Target, a YolD-like family protein from Priestia: MKKWRAFASMPEQYIGLQEIINKQLEVPQPLLTEEQMEQINFTLIEALHTNKQVYLTYYKNGHHITDTGFIQFVDSLGDQFIFIDEVFELKNKMRLSELIDVRFT

Starting minibinder: STEAERLLIELVRLAAQNGIHVPVDQIEDNLAEMGSEAERVALVRSLRRKLDRGIAKKRAAQQ

Modelled complex:
């Protein structure tokens, strides 16, 4: 069990209202072609090895999110990678299946 | 609510006001690994300093 649950008791008027607005604007997850997925995988591996900054666009909770940062680890067979975001410098475990686009800055 | 919770709520509010995405799930996963409230507060304060720097960079780029 996780011992810490900040957002379970958080003022819901800030998070819940934002979720209601975002839900009204939700889109389905885009389907990528095999060619697009191959290009994404190629770019991820290049970013991992060069340690160059990327724009990462991914699907979460009905929305496209674009973040900036670095690729630290890629496991294509396990459908996961680690992205270190620029602002918070946190390790974000993410699924390759959620990716929409990856580009160098 | 705890001090870490209050600080995190403030951080999320400030980030939203400045158009900065907060990876809340990842933050909560990191906080869950902490063994004490003091450690959790220290982490959130560290994230707040990084957010303040990111906001400053964003505002400078718009000038």

All structures and binding outcomes here were computed, and none was measured.

## Variant 1

The binder's histidine 21 was changed to tyrosine and leucine 47 to glutamine. His21, in a loop, had touched target Ile65 and hydrogen-bonded to Asp67, while Leu47, in helix 3, had rested against target Phe88 and Leu90. The variant greatly underperformed the starting design in silico. No reliable binding pose emerged, perhaps because polar glutamine suited that hydrophobic patch poorly, although either mutation could have been responsible.

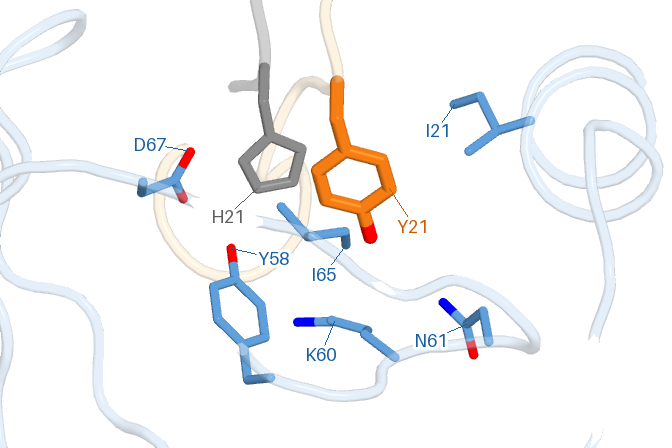
Histidine 21 to tyrosine, with the old side chain gray, the new one orange, and target residues, including Tyr58, Ile65 and Asp67, blue. In every panel, a dashed line is a polar contact in that particular model; a bond that most other predictions lack is treated as absent in the text.

## Variant 2

Loop valine 22, which touched target Phe88, was mutated to methionine, and arginine 53, without a steady partner on helix 3, to glutamate. The calculation strongly disfavored the pair. The binder could not be placed with confidence, possibly because methionine was too long for the space beside target Phe88.

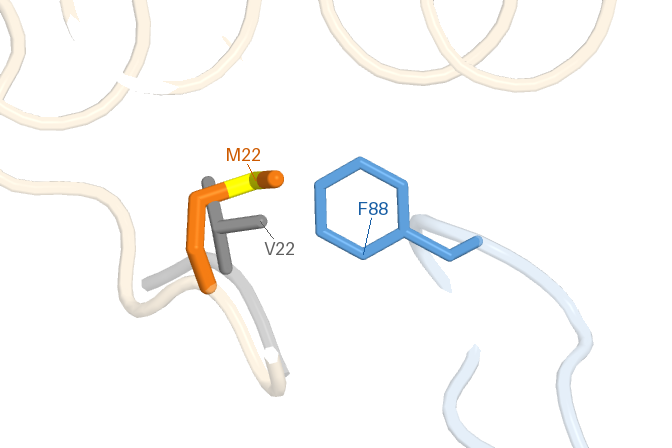
Valine 22 to methionine, beside target Phe88.

## Variant 3

Leucine 11 to arginine, in helix 1, was combined with leucine 47 to tyrosine. Both leucines had contacted target Phe88, and Leu47 also met target Leu90. A large predicted loss followed. The pose was uncertain, but a charge and a bulky ring may both have been hard to accommodate around one phenylalanine.

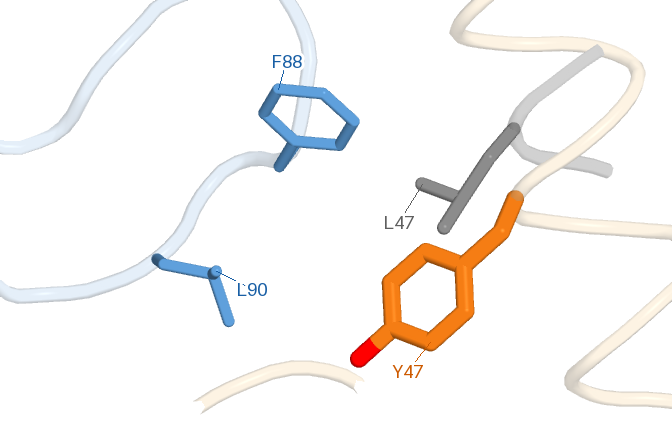
Leucine 47 to tyrosine, with target Phe88 and Leu90.

## Variant 4

Aspartate 25 in helix 2, salt-bridged to target Lys60, was changed to arginine, and leucine 51 in helix 3, lying against target Phe88, to glutamate. This was a poorer predicted binder than the starting design. Arg25 found no steady partner, while Glu51 stayed against the ring. The lost salt bridge or the charge on a hydrophobic surface could explain the decline.

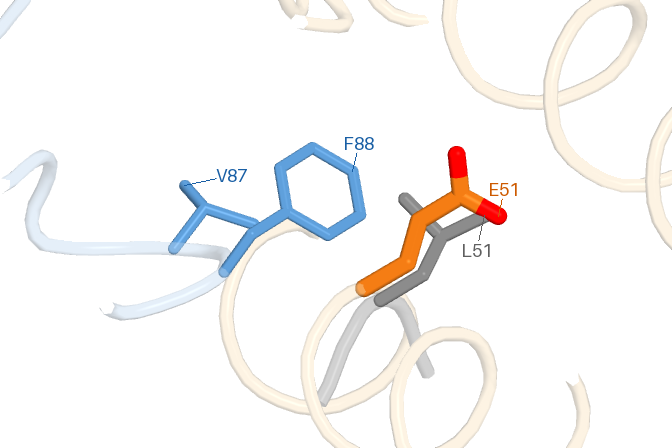
Leucine 51 to glutamate, near target Val87 and Phe88.

## Variant 5

Glutamate 5 to methionine accompanied leucine 51 to methionine, next to target Phe88. Glu5, in helix 1, had touched target Trp4 and Ala6 and hydrogen-bonded to Ser9. The variant underperformed in silico. Both methionines kept the packing contacts, so the cost may have come from losing the hydrogen bond or from a more flexible side chain at position 51.

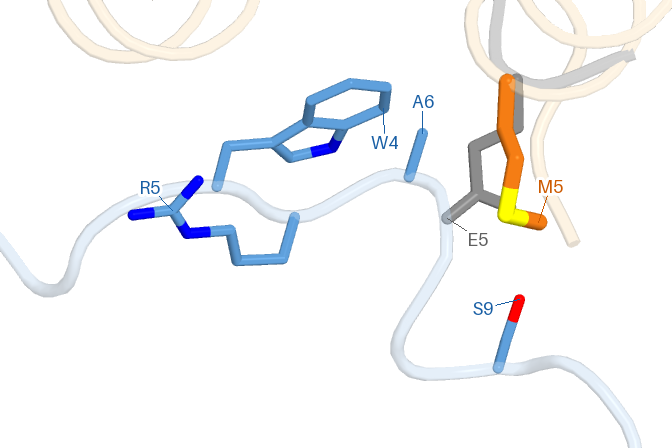
Glutamate 5 to methionine, with target Trp4, Ala6 and Ser9.

## Variant 6

Loop proline 23 was mutated to leucine and leucine 47 to methionine, altering two neighbors of target Phe88. Predicted binding was about unchanged. Met47 retained leucine's partners, while Leu23 instead met target Tyr58, Lys60 and Asn92. New hydrogen bonds from helix 2 to the target backbone may have balanced lost contacts with target Asp67 and Leu90.

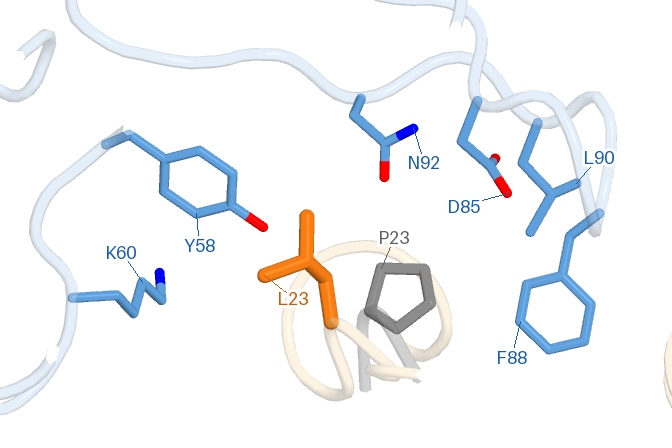
Proline 23 to leucine, among target Tyr58, Lys60, Phe88 and Asn92.

## Variant 7

Isoleucine 9, which touched target Met10 from helix 1, was changed to arginine, and lysine 58, unengaged on helix 3, to leucine. The calculation showed no clear preference between this variant and the start. Neither new residue made a steady contact, and binder Glu5 lost its bond to target Ser9, suggesting that the lost interactions contributed little.

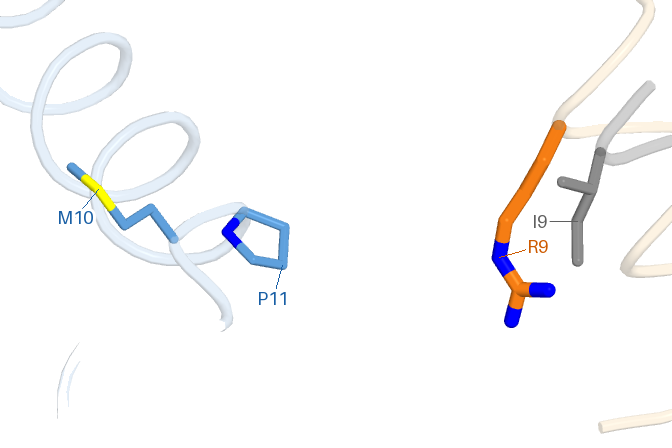
Isoleucine 9 to arginine, near target Met10 and Pro11.

## Variant 8

Helix 3 received arginine 40 to lysine and leucine 51 to proline, at positions touching target Trp4 and Phe88, respectively. The predicted loss was large. No dependable complex was obtained. Proline lacks the amide hydrogen used in helical bonding and may have distorted the helix, though its effect was not isolated.

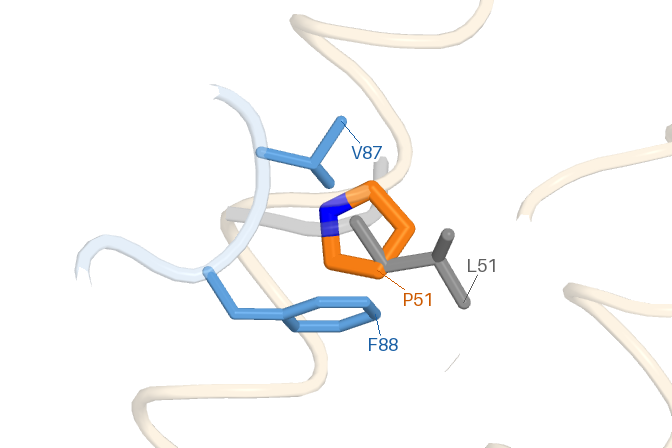
Leucine 51 to proline, overlaid on the earlier design's pose beside target Val87 and Phe88.

## Variant 9

Asparagine 30 was changed to tyrosine and lysine 50 to valine. Asn30, in helix 2, had only grazed target Leu90. Lys50, in helix 3, had lain against target Phe88, hydrogen-bonded to its backbone and formed a salt bridge with Glu89. The variant was a much poorer predicted binder. Its pose was unresolved, but valine cannot supply lysine's polar interactions, which plausibly contributed.

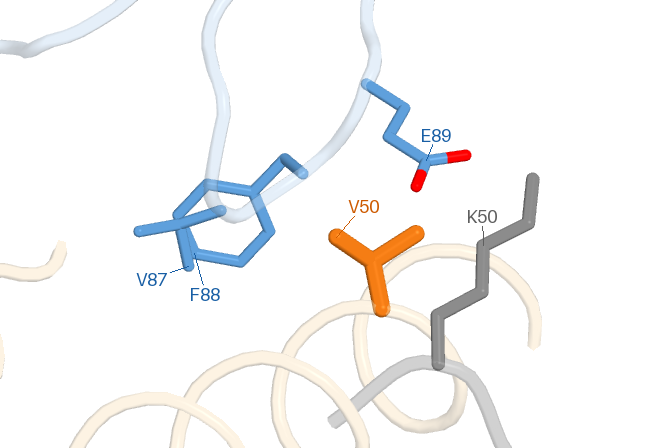
Lysine 50 to valine, with target Val87, Phe88 and Glu89.

## Variant 10

In helix 1, glutamate 5 to aspartate shortened the side chain contacting target Trp4, Ala6 and Ser9, and arginine 13 to tyrosine replaced one without a steady partner. The variant roughly matched the start in silico. Asp5 only brushed target Ala6, and several binder residues lost target Trp4. Tyr13 may have compensated by meeting target Met10 and Tyr14 and hydrogen-bonding to the latter.

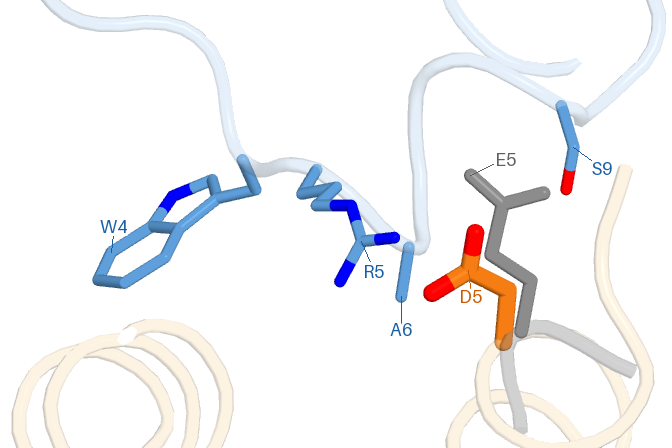
Glutamate 5 to aspartate, with target Trp4, Ala6 and Ser9.

## Variant 11

Histidine 21, the partner of target Ile65 and Asp67, was mutated to tryptophan, and glutamine 26, which skimmed target Lys91, Asn92 and Lys93 from helix 2, to histidine. The result was strongly disfavored by the calculation. Without a trustworthy pose the cause remained unclear, although both variants with a larger ring at position 21 fared badly.

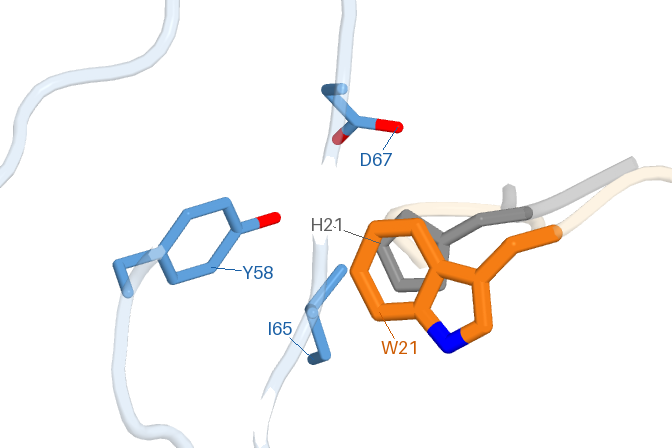
Histidine 21 to tryptophan, near target Tyr58, Ile65 and Asp67.

## Variant 12

Valine 22 to alanine trimmed a side chain against target Phe88, while leucine 43 to tyrosine enlarged one on helix 3 with no steady target contact. The variant outperformed the start in silico and became the best design so far. Ala22 still touched target Phe88, Tyr43 just reached target Leu90, and binder His21 lost its bond to target Asp67. These contacts did not readily explain the gain.

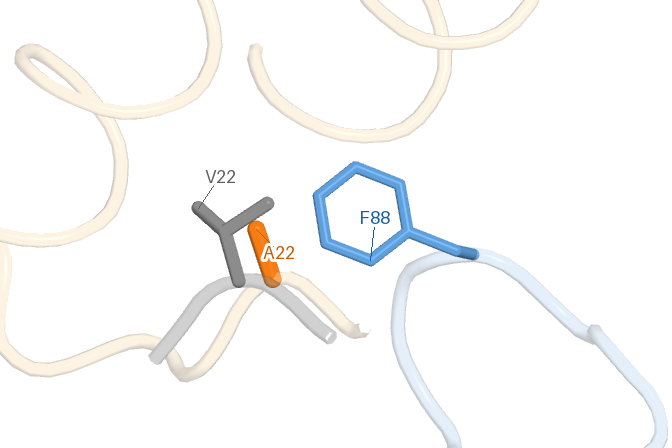
Valine 22 to alanine, beside target Phe88.

## Variant 13

On this new background, glutamate 28 was changed to alanine and leucine 51 to isoleucine. Glu28, in helix 2, had touched target Trp4 and hydrogen-bonded to the Ala6 backbone, while Leu51 adjoined target Phe88. The predicted loss was severe. No pose was convincing, perhaps because alanine could not make the bond or because β-branched isoleucine fitted poorly.

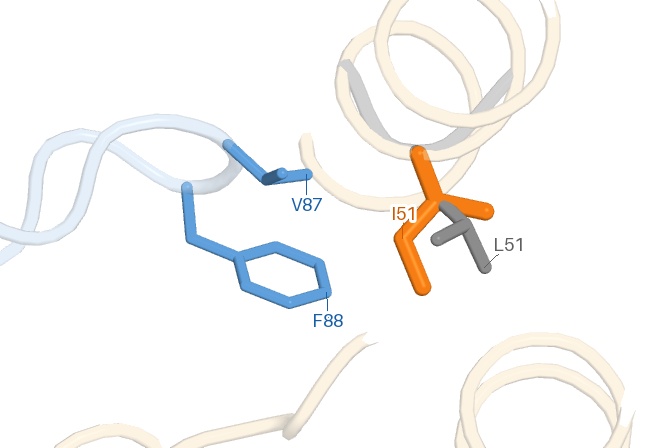
Leucine 51 to isoleucine, overlaid on the earlier design's pose near target Val87 and Phe88.

## Variant 14

Aspartate 29, without a steady partner on helix 2, was mutated to glutamine, and tyrosine 43, at the edge of target Leu90, to valine. The variant was about level with the best design so far in silico and was not carried forward. Neither new residue engaged the target steadily, suggesting that the earlier gain had not required a ring at position 43.

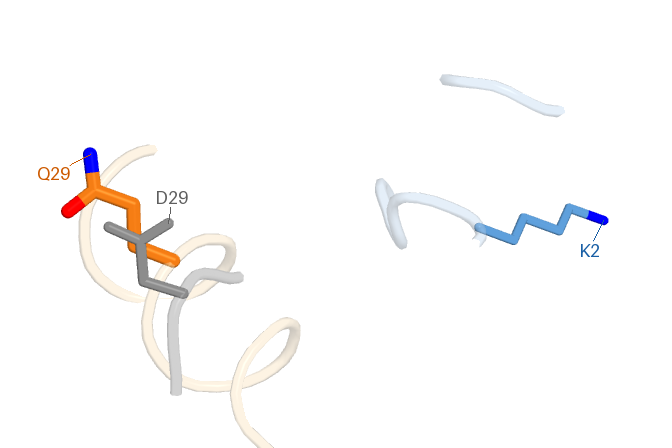
Aspartate 29 to glutamine, with target Lys2.

## Variant 15

Valine 12 to methionine was paired with lysine 50 to tyrosine. Val12 had touched target Phe7 from helix 1, and Lys50 still held target Phe88 and Glu89. The variant underperformed in silico by a wide margin. It could not be positioned reliably. As in variant 9, removing the lysine was a likely cause, but was confounded with a second mutation.

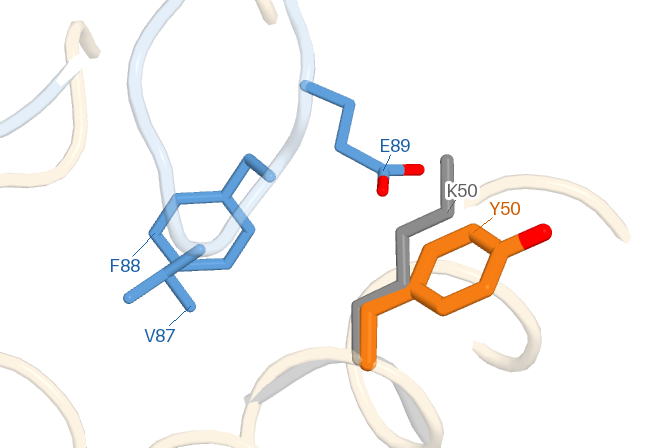
Lysine 50 to tyrosine, overlaid on the earlier design's pose with target Val87, Phe88 and Glu89.

## Variant 16

Glutamate 5, then against target Trp4 and Ala6, was changed to tyrosine, and glutamine 26, lightly touching target Leu90, Lys91 and Asn92, to threonine. A large predicted gain made this the best design so far. Tyr5 contacted target Trp4, Met10 and Gln13 and hydrogen-bonded to the backbone of Gln13 and Tyr14. The binder's Thr26 settled against target Leu90 and hydrogen-bonded to Asn92. Each new side chain combined a nonpolar surface with a hydroxyl, so either or both may have helped.

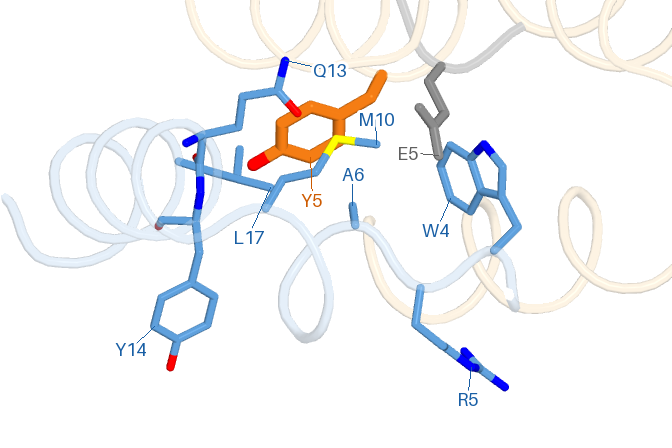
Glutamate 5 to tyrosine, among target Trp4, Met10, Gln13 and Tyr14.

## Variant 17

Glutamate 28, now only grazing target Trp4 and Arg5, was mutated to proline, and leucine 51, against target Phe88, to methionine. The calculation disfavored this variant relative to variant 16. Pro28 met target Trp4 and Met51 kept its aromatic partner, so the contacts offered little explanation. Strain in helix 2 or a poorer fit of methionine was possible.

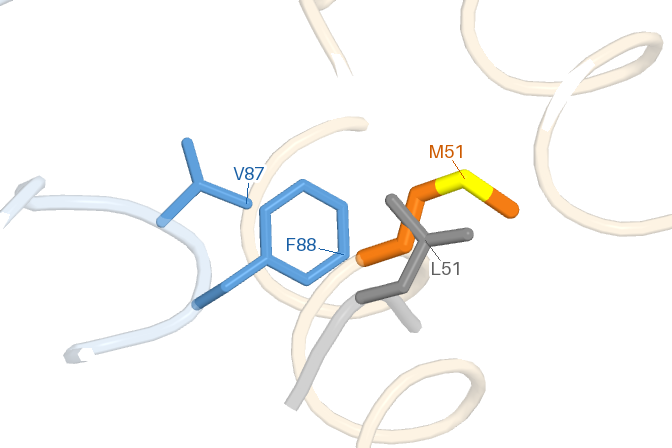
Leucine 51 to methionine, near target Val87 and Phe88.

## The resulting design

Variant 16 was the best overall and a far better predicted binder than the start. It carried valine 22 to alanine, leucine 43 to tyrosine, glutamate 5 to tyrosine and glutamine 26 to threonine.

Final sequence: STEAYRLLIELVRLAAQNGIHAPVDTIEDNLAEMGSEAERVAYVRSLRRKLDRGIAKKRAAQQ

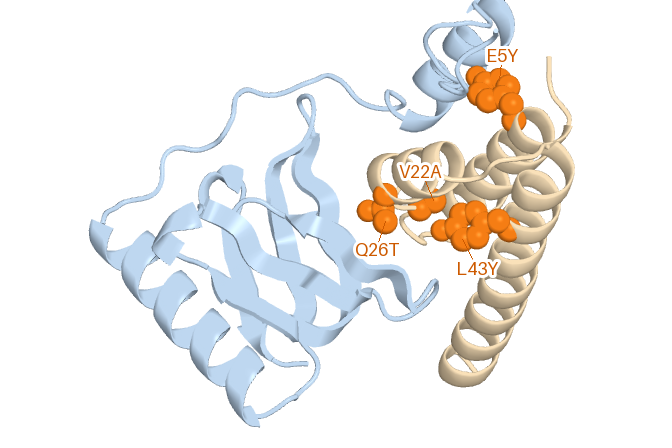
The final complex, with the target pale blue, the binder pale orange and the side chains that differ from the start as orange spheres.

The predictions favored a close hydrophobic fit around target Phe88, supplied by binder Leu11, Ala22, Pro23, Leu47 and Leu51. They also favored keeping the binder's Lys50 opposite target Glu89 and its Asp25 opposite target Lys60. The largest predicted gain came with a pair of binder residues able both to pack and to hydrogen-bond: Tyr5 near target Trp4 and Gln13, and Thr26 near target Leu90 and Asn92.

Because mutations came in pairs, the warnings about single binder positions remain inferences. Every variant replacing Lys50 or Leu51 was disfavored, as were those with larger rings at 21, methionine at 22, arginine at 11, or alanine or proline at 28. Position 47 tolerated methionine, but variants with glutamine or tyrosine there fared badly. Overall, the predictions favored preserving Lys50 and keeping new charge and excess bulk away from target Phe88.